Designing a minibinder against an ASCH domain-containing protein

The target is an ASCH domain-containing protein from Clupeocephala.

Target sequence: MMLLCSMAVQMWCLSFRQPYAGLVLDGVKTVESRWRPLLAPLENRTLAVHIAWRDWEGEEWRAALGGAWGLSAARVQELLESGERFGRGVVAGLVDVGGTWQCPASLPEAELAELQRSAVLIGLEQKHLTRLSNPRWLKGPLKAPGGRDLWTVEIPAELFP

Starting binder sequence: DREELLRDMAENIRKVHQAIVELVKAGKPEDEARIERLTRALARYMEDYAKVARGEDPDIDDQ

In silico complex, binder last:
Amino acid sequence: MMLLCSMAVQMWCLSFRQPYAGLVLDGVKTVESRWRPLLAPLENRTLAVHIAWRDWEGEEWRAALGGAWGLSAARVQELLESGERFGRGVVAGLVDVGGTWQCPASLPEAELAELQRSAVLIGLEQKHLTRLSNPRWLKGPLKAPGGRDLWTVEIPAELFP
Amino acid sequence: DREELLRDMAENIRKVHQAIVELVKAGKPEDEARIERLTRALARYMEDYAKVARGEDPDIDDQ
Repeated sequence: MMLLCSMAVQMWCLSFRQPYAGLVLDGVKTVESRWRPLLAPLENRTLAVHIAWRDWEGEEWRAALGGAWGLSAARVQELLESGERFGRGVVAGLVDVGGTWQCPASLPEAELAELQRSAVLIGLEQKHLTRLSNPRWLKGPLKAPGGRDLWTVEIPAELFP
Repeated sequence: DREELLRDMAENIRKVHQAIVELVKAGKPEDEARIERLTRALARYMEDYAKVARGEDPDIDDQ
């Protein structure tokens, strides 16, 4: 009885620095970019999103949100605040993983600009890009220390949206 | 591991650099904006490489 009533779902999990974790879960960032094809084995699967303790060390997302996205400073601030709703060092949400491919250096300018807009990042040439879709926040945060690359987490069923 | 990441980064940097070289050799005026953009990407990639080589967090591109 008790074993059957205690449900947790094991999933692969990836850590994101802010503001990118919040931007993924709020549906602004729909392309992930990595030096290696880390997410390729997860095509058509759901990934848990962990919010790392550290900020991303660049500011290029500000220019992307203000420029390519056309967002006001007030709207950008709202997105940043939304992304912090569960704090940090937590598994905060889920996202569905699409295809992974390597971005060629020869990609036409318009296509690259759209990918950079979707990734909220500049400099994608030769990186491995992955489509993300159907982002959703958990009902509450799950404390976790994070891990390198992909790691597994057990998420209590009651936290699923 | 860090050594594998550095090797993959170096290969990607080499490919971006080679793309710049080929565009410069072709000399087409319409490629000037692409050369400039690739040059900025190369500079950024080299900075990231240096961070990883110094032992900074290996999750440098986890977005």

All structures and changes in binding described here are computational predictions, not measurements.

The first variant changes D to G at position 57, in the binder's C-terminal loop, and ranks worse than the starting design, which serves as the template until a variant surpasses it. D57 forms salt bridges with target R17 and R54, whereas glycine only grazes target R17 and E57, and the binder shifts. Losing the charge while making the backbone more flexible probably loosens the loop.

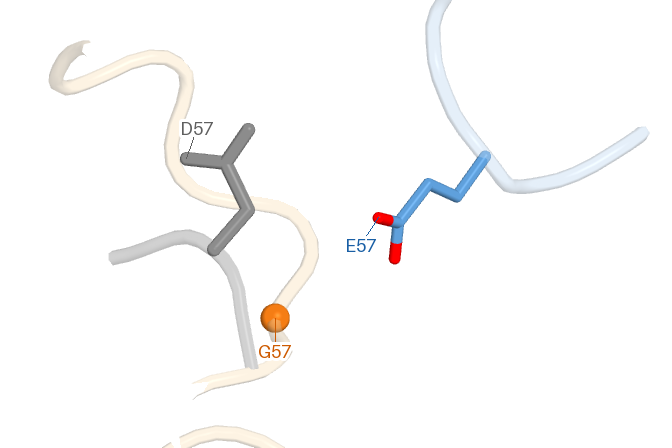
D to G at position 57 near target E57, with the old binder overlaid on the new pose, the old residue in gray, the new in orange and the target in blue. In every panel, a dashed line is a polar contact in that particular model; the discussion ignores those that don't recur across predictions.

Two mutations in helix 2, R to H at position 34 and R to W at position 44, are strongly disfavored by the calculation. In the template, R34 rests against target S106 and R44 pairs with target E60. The variant cannot be placed reliably on the target. The lost charges or the bulky tryptophan could be responsible, but their effects cannot be separated.

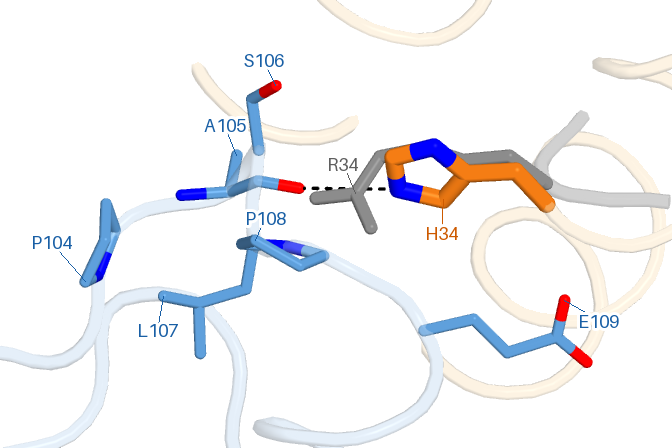
R to H at position 34, with target residues P104 through E109.

With D to Y at position 8 in helix 1 and D to A at position 62 in the terminal loop, the modelled interface improves greatly. D8 has a salt bridge to target R36, while Y8 lies against target R36, P37 and H128. A62 gives up the aspartate's contact with target F16 and only brushes S15, R17 and R34 of the target. Binder D61, meanwhile, gains a salt bridge to target R36. A broad aromatic ring covering more surface is a plausible source of the gain, although neither mutation is tested alone. This variant becomes the template.

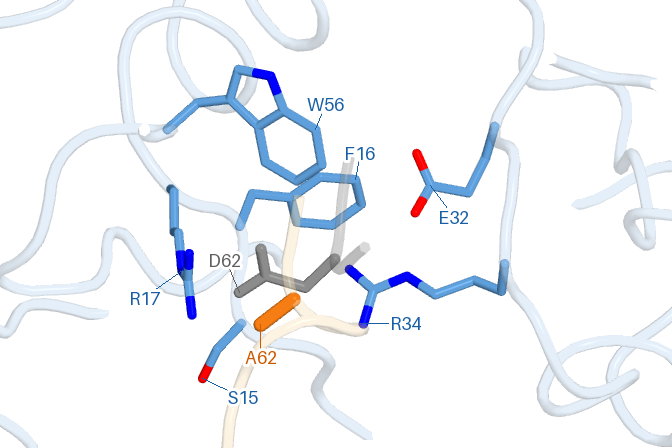
D to A at position 62, with target S15, F16, R17 and R34.

Changing A to V at position 62 leaves the ranking about the same. Valine sits more closely against target S15 and R34 than alanine does, but binder Q63 loses its packing against target S33. These changes may offset each other, and the template keeps A62.

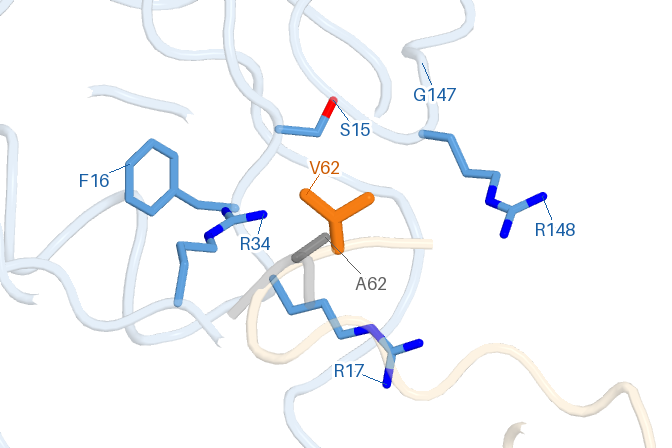
A to V at position 62, with target S15, F16, R17 and R34.

The neighboring mutation, D to N at position 61, is predicted to be harmless but brings no gain. D61 hydrogen bonds to target R34 and W35 and pairs with target R36. In a shifted pose, N61 lies along target L14, S15 and F16 and hydrogen bonds to target R34, while helix 1 trades some contacts for others. The charge here appears dispensable, but the template is unchanged.

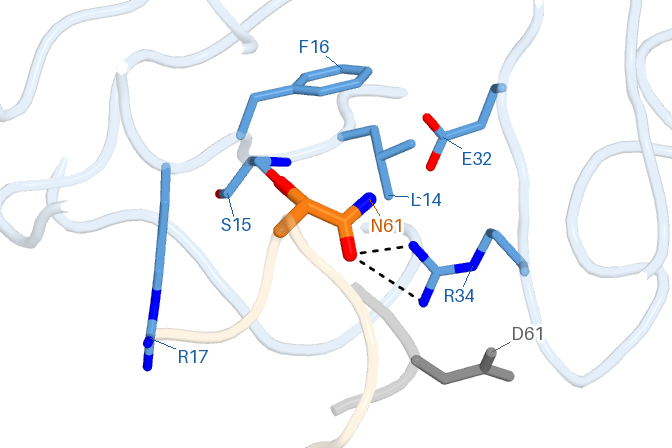
D to N at position 61 near target L14, S15, F16 and R34, with the old binder overlaid on the new pose.

A variant with D to H at position 59, also in the loop, underperforms in silico. The backbone of D59 hydrogen bonds to target R17, whereas H59 merely rests against that residue. Binder D61 gains a salt bridge to target R34, apparently without compensating. An acidic residue may suit the arginine's surroundings better than histidine does.

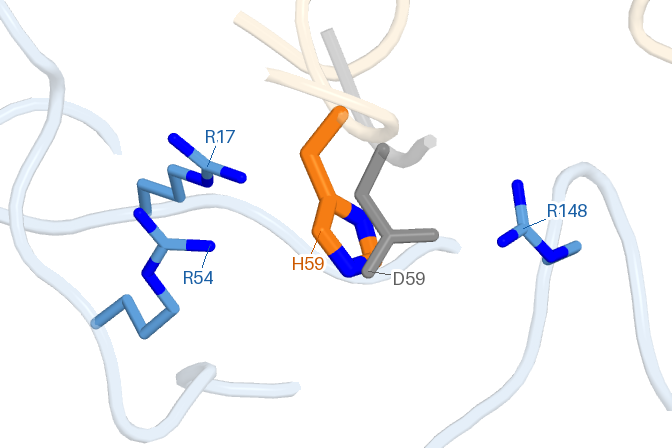
D to H at position 59, with target R17, R54 and R148.

In helix 2, D to L at position 48 is predicted to be harmful. Both side chains only skim target W35, so the added hydrophobic surface finds little to cover. The terminal loop also rearranges: binder D59 and I60 gain contacts, while D61 loses contacts with target R34 and W35. The cause may be indirect, since the contacts at position 48 do not explain the result.

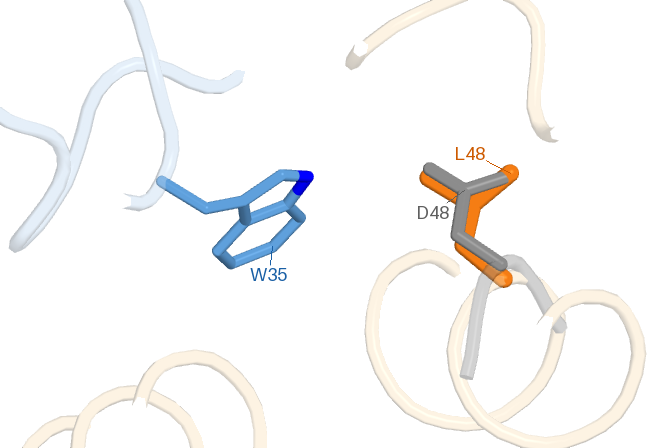
D to L at position 48, with target W35.

The mutation Y to V at position 45, in the same helix, ranks far worse than the template. Y45 nestles among target W35, G123, E125 and K127 and hydrogen bonds to the backbone of G123 and E125. With valine, the model finds no convincing arrangement of the complex. A short, branched side chain has neither the ring's reach nor its hydroxyl, which suggests that the tyrosine anchors the binder through both packing and hydrogen bonding.

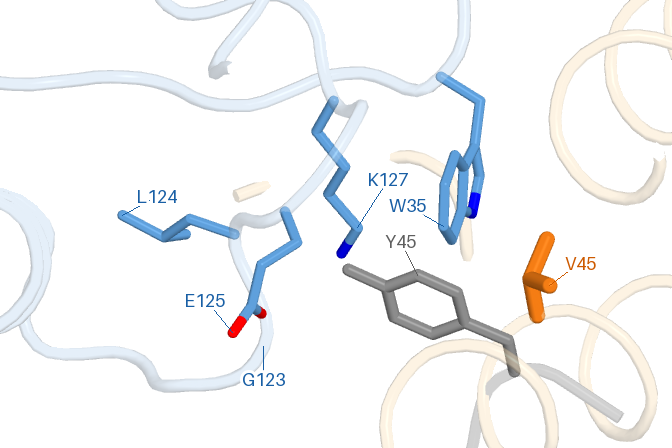
Y to V at position 45, with target W35, G123, L124, E125 and K127.

When L changes to F at position 38 in helix 2, the modelled interface deteriorates sharply. Either residue lies against target E125, but with phenylalanine the binder moves. Its Y8 and N12 gain contacts, while E4 loses its salt bridge to target R36 and L5 leaves target W35. The larger, rigid ring may fit only by displacing the binder, with consequences that reach the other helix.

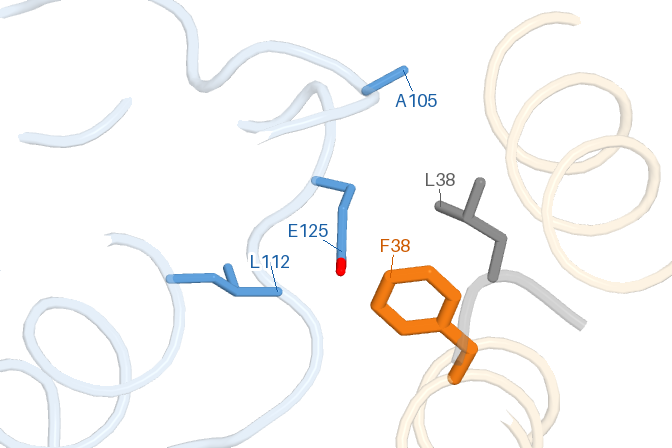
L to F at position 38, with target A105, L112 and E125.

Combining L to A at position 5 with K to N at position 15, both in helix 1, is roughly neutral in the calculation. L5 touches target W35 and R36, while the shorter A5 reaches only R36. N15 keeps the lysine's contact with target Q126 and adds a hydrogen bond to it. A loss and a gain may cancel, or both may be minor. Neither mutation is carried forward.

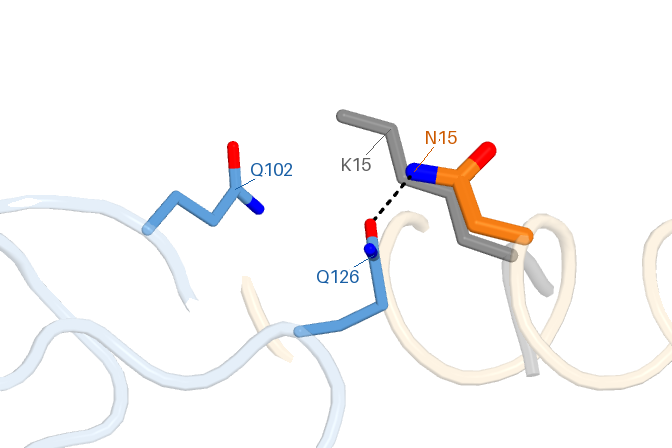
K to N at position 15, with target Q102 and Q126.

The charge reversal R to E at position 37, in helix 2, is predicted to be very harmful. R37 forms salt bridges with target E109 and E125 and leans on target L112. E37 instead hydrogen bonds to target Q116, and the binder repositions, losing the contacts of its E4 with target R36 and its L5 with target W35. The likely explanation is electrostatic: target glutamates that attract an arginine should repel another glutamate.

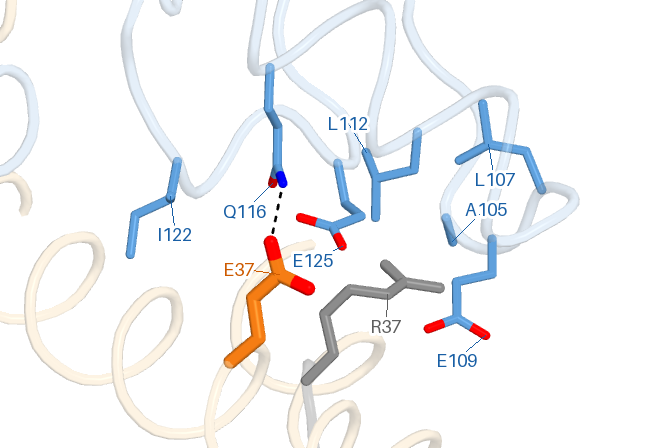
R to E at position 37, with target E109, L112, Q116 and E125.

Next, M to F at position 9 in helix 1 and Y to K at position 45 in helix 2 together rank worse. F9 contacts target W35, as methionine does. K45 retains packing and a hydrogen bond to the backbone at target E125, but lacks the tyrosine's contacts with target W35, G123 and K127, and the pose changes. Lysine seems only a partial substitute for tyrosine, though F9 may also contribute to the decline.

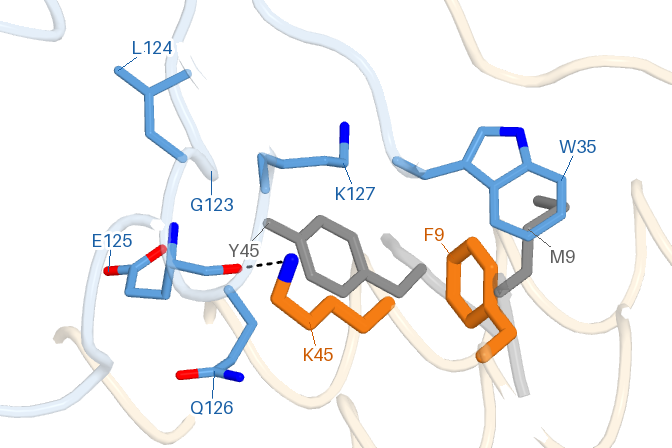
Y to K at position 45 and M to F at position 9, with target W35, G123, E125 and K127.

A variant with A to T at position 41, in helix 2, outperforms the template in silico. Alanine has only marginal contact with target E125, and threonine is similarly peripheral to target G123 and E125. The new contacts appear elsewhere: binder Y8 meets target W35, and binder N12 and Y45 gain hydrogen bonds to the target backbone at E125 and L124, respectively. The slightly larger side chain may help its neighbors settle against the target. T41 joins the template.

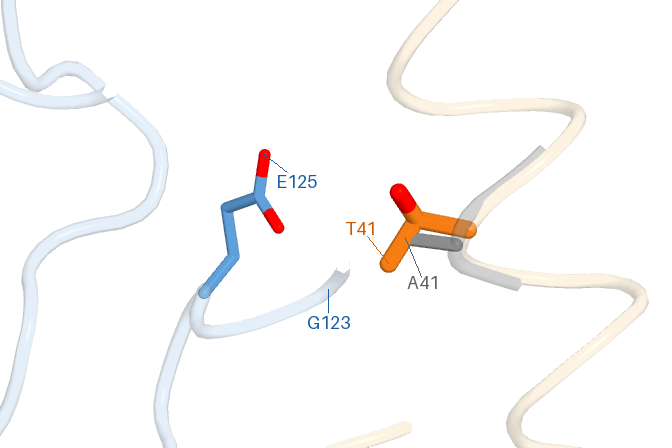
A to T at position 41, with target G123 and E125.

In helix 1, N to A at position 12 is favored by the calculation. N12 touches target W35 and Q126 and hydrogen bonds to the target backbone at E125 and Q126. A12 keeps only the W35 contact, and binder V16 and Q63 also lose contacts, so the contacts alone do not explain the gain. Alanine's preference for helices, or the lower cost of burying it beside tryptophan, may outweigh the lost bonds. The template now includes A12.

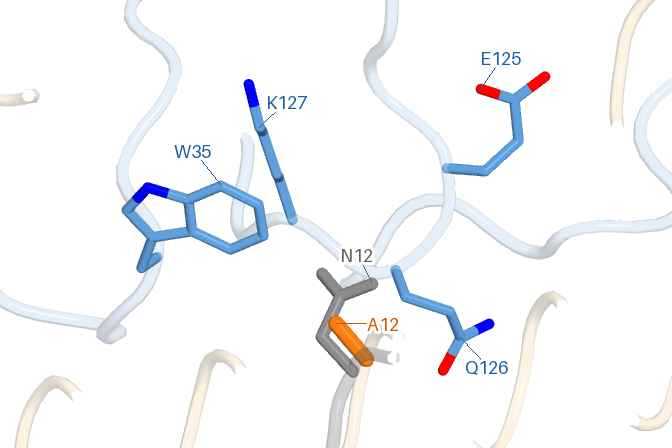
N to A at position 12, with target W35, E125, Q126 and K127.

With M to W at position 9 and L to M at position 38, one in each helix, the modelled interface deteriorates. W9 still lies against target W35, but M38 makes only glancing contact with target A105 and E125 in place of leucine's packing against E125. Binder Y45 also loses its packing against that glutamate, although binder A12 and R34 gain contacts. A looser fit around target E125 is a possible cause, but either mutation could produce it.

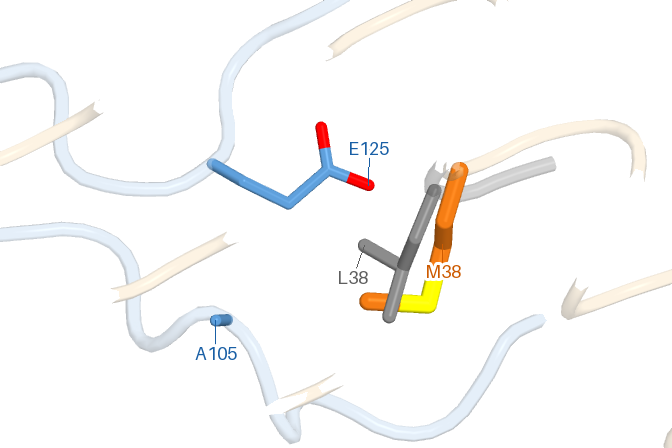
L to M at position 38, with target A105 and E125.

The pair Y to S at position 8 and A to K at position 62 is disfavored by the calculation. In helix 1, Y8 spans target W35, R36, P37 and H128, of which serine retains only W35. In the loop, K62 reaches target S15, whereas alanine only brushes target R17. The missing ring is the more obvious loss, although an effect of the added positive charge cannot be excluded.

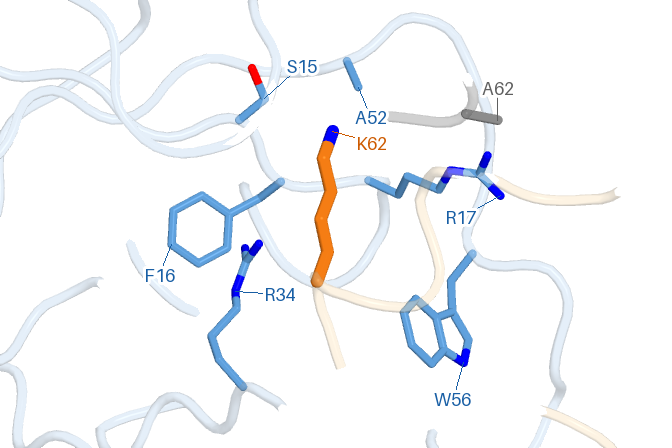
A to K at position 62 near target S15, F16, R17 and R34, with the old binder overlaid on the new pose.

Another variant combines Y to S at position 8 with I to L at position 60, and it underperforms in silico. S8 again contacts only target W35. Position 60, in the loop, stays at the fringe, exchanging a faint contact with target R17 for faint contacts with target W35 and W56. That serine fares poorly with two different partner mutations supports a role for the tyrosine ring, without isolating it.

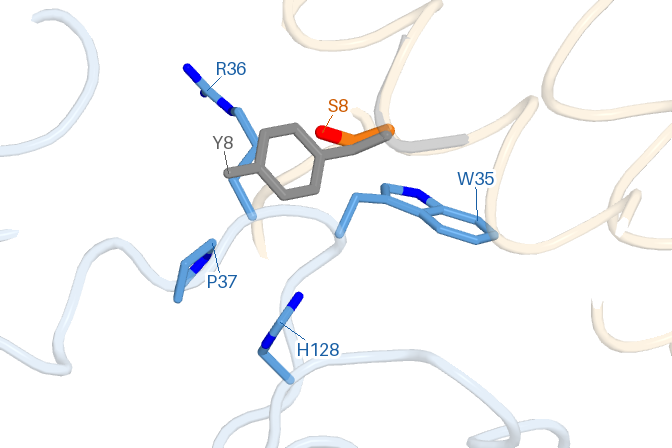
Y to S at position 8, with target W35, R36, P37 and H128.

Changing T to N at position 41, in helix 2, makes little difference to the ranking. Asparagine hydrogen bonds to target E125, which threonine scarcely reaches, and binder V16 regains contact with target Q126. A modestly sized side chain may matter more here than a particular hydrogen bond. The template keeps T41.

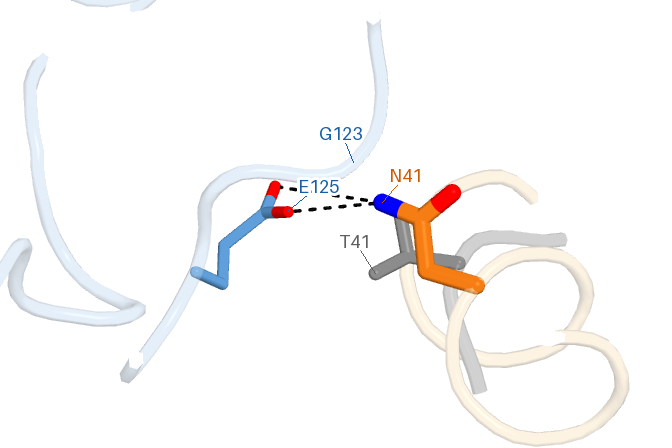
T to N at position 41, with target G123 and E125.

The best design overall carries D to Y at position 8, N to A at position 12, A to T at position 41 and D to A at position 62. It ranks far better than the starting design, and its interface is predicted with confidence.

Final binder sequence: DREELLRYMAEAIRKVHQAIVELVKAGKPEDEARIERLTRTLARYMEDYAKVARGEDPDIDAQ

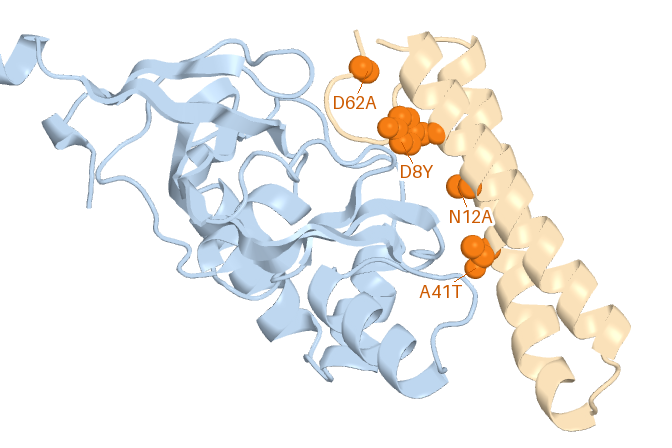
The whole final complex, with the target in pale blue, the binder in pale orange and side chains that differ from the start as orange spheres.

The predictions favor a binder that surrounds target W35 with nonpolar and aromatic side chains, supplied here by L5, Y8, M9, A12 and Y45. Tyrosine at position 45 appears central, combining that packing with hydrogen bonds to the target backbone from G123 to E125. Designs with tyrosine at position 8, extending across target R36, P37 and H128, fare better than those with aspartate or serine, though always alongside other mutations. Position 12 favors alanine over asparagine, and position 41 suits a modest polar residue, either threonine or asparagine.

Around this core, the predictions favor complementary charge, above all binder R37 between target E109 and E125. Binder E4 pairs with target R36, K15 rests on target Q126, and L38 fits against target E125. The calculation disfavors an acidic residue at position 37, phenylalanine at 38, loss of the tyrosine at 45 and leucine at 48, as well as the paired replacement of binder R34 and R44. Aromatic residues at position 9 show no benefit in the combinations tried. The terminal loop lies outside the main contacts of the final model and tolerates some change at positions 61 and 62, but glycine at 57 and histidine at 59 are predicted to be harmful.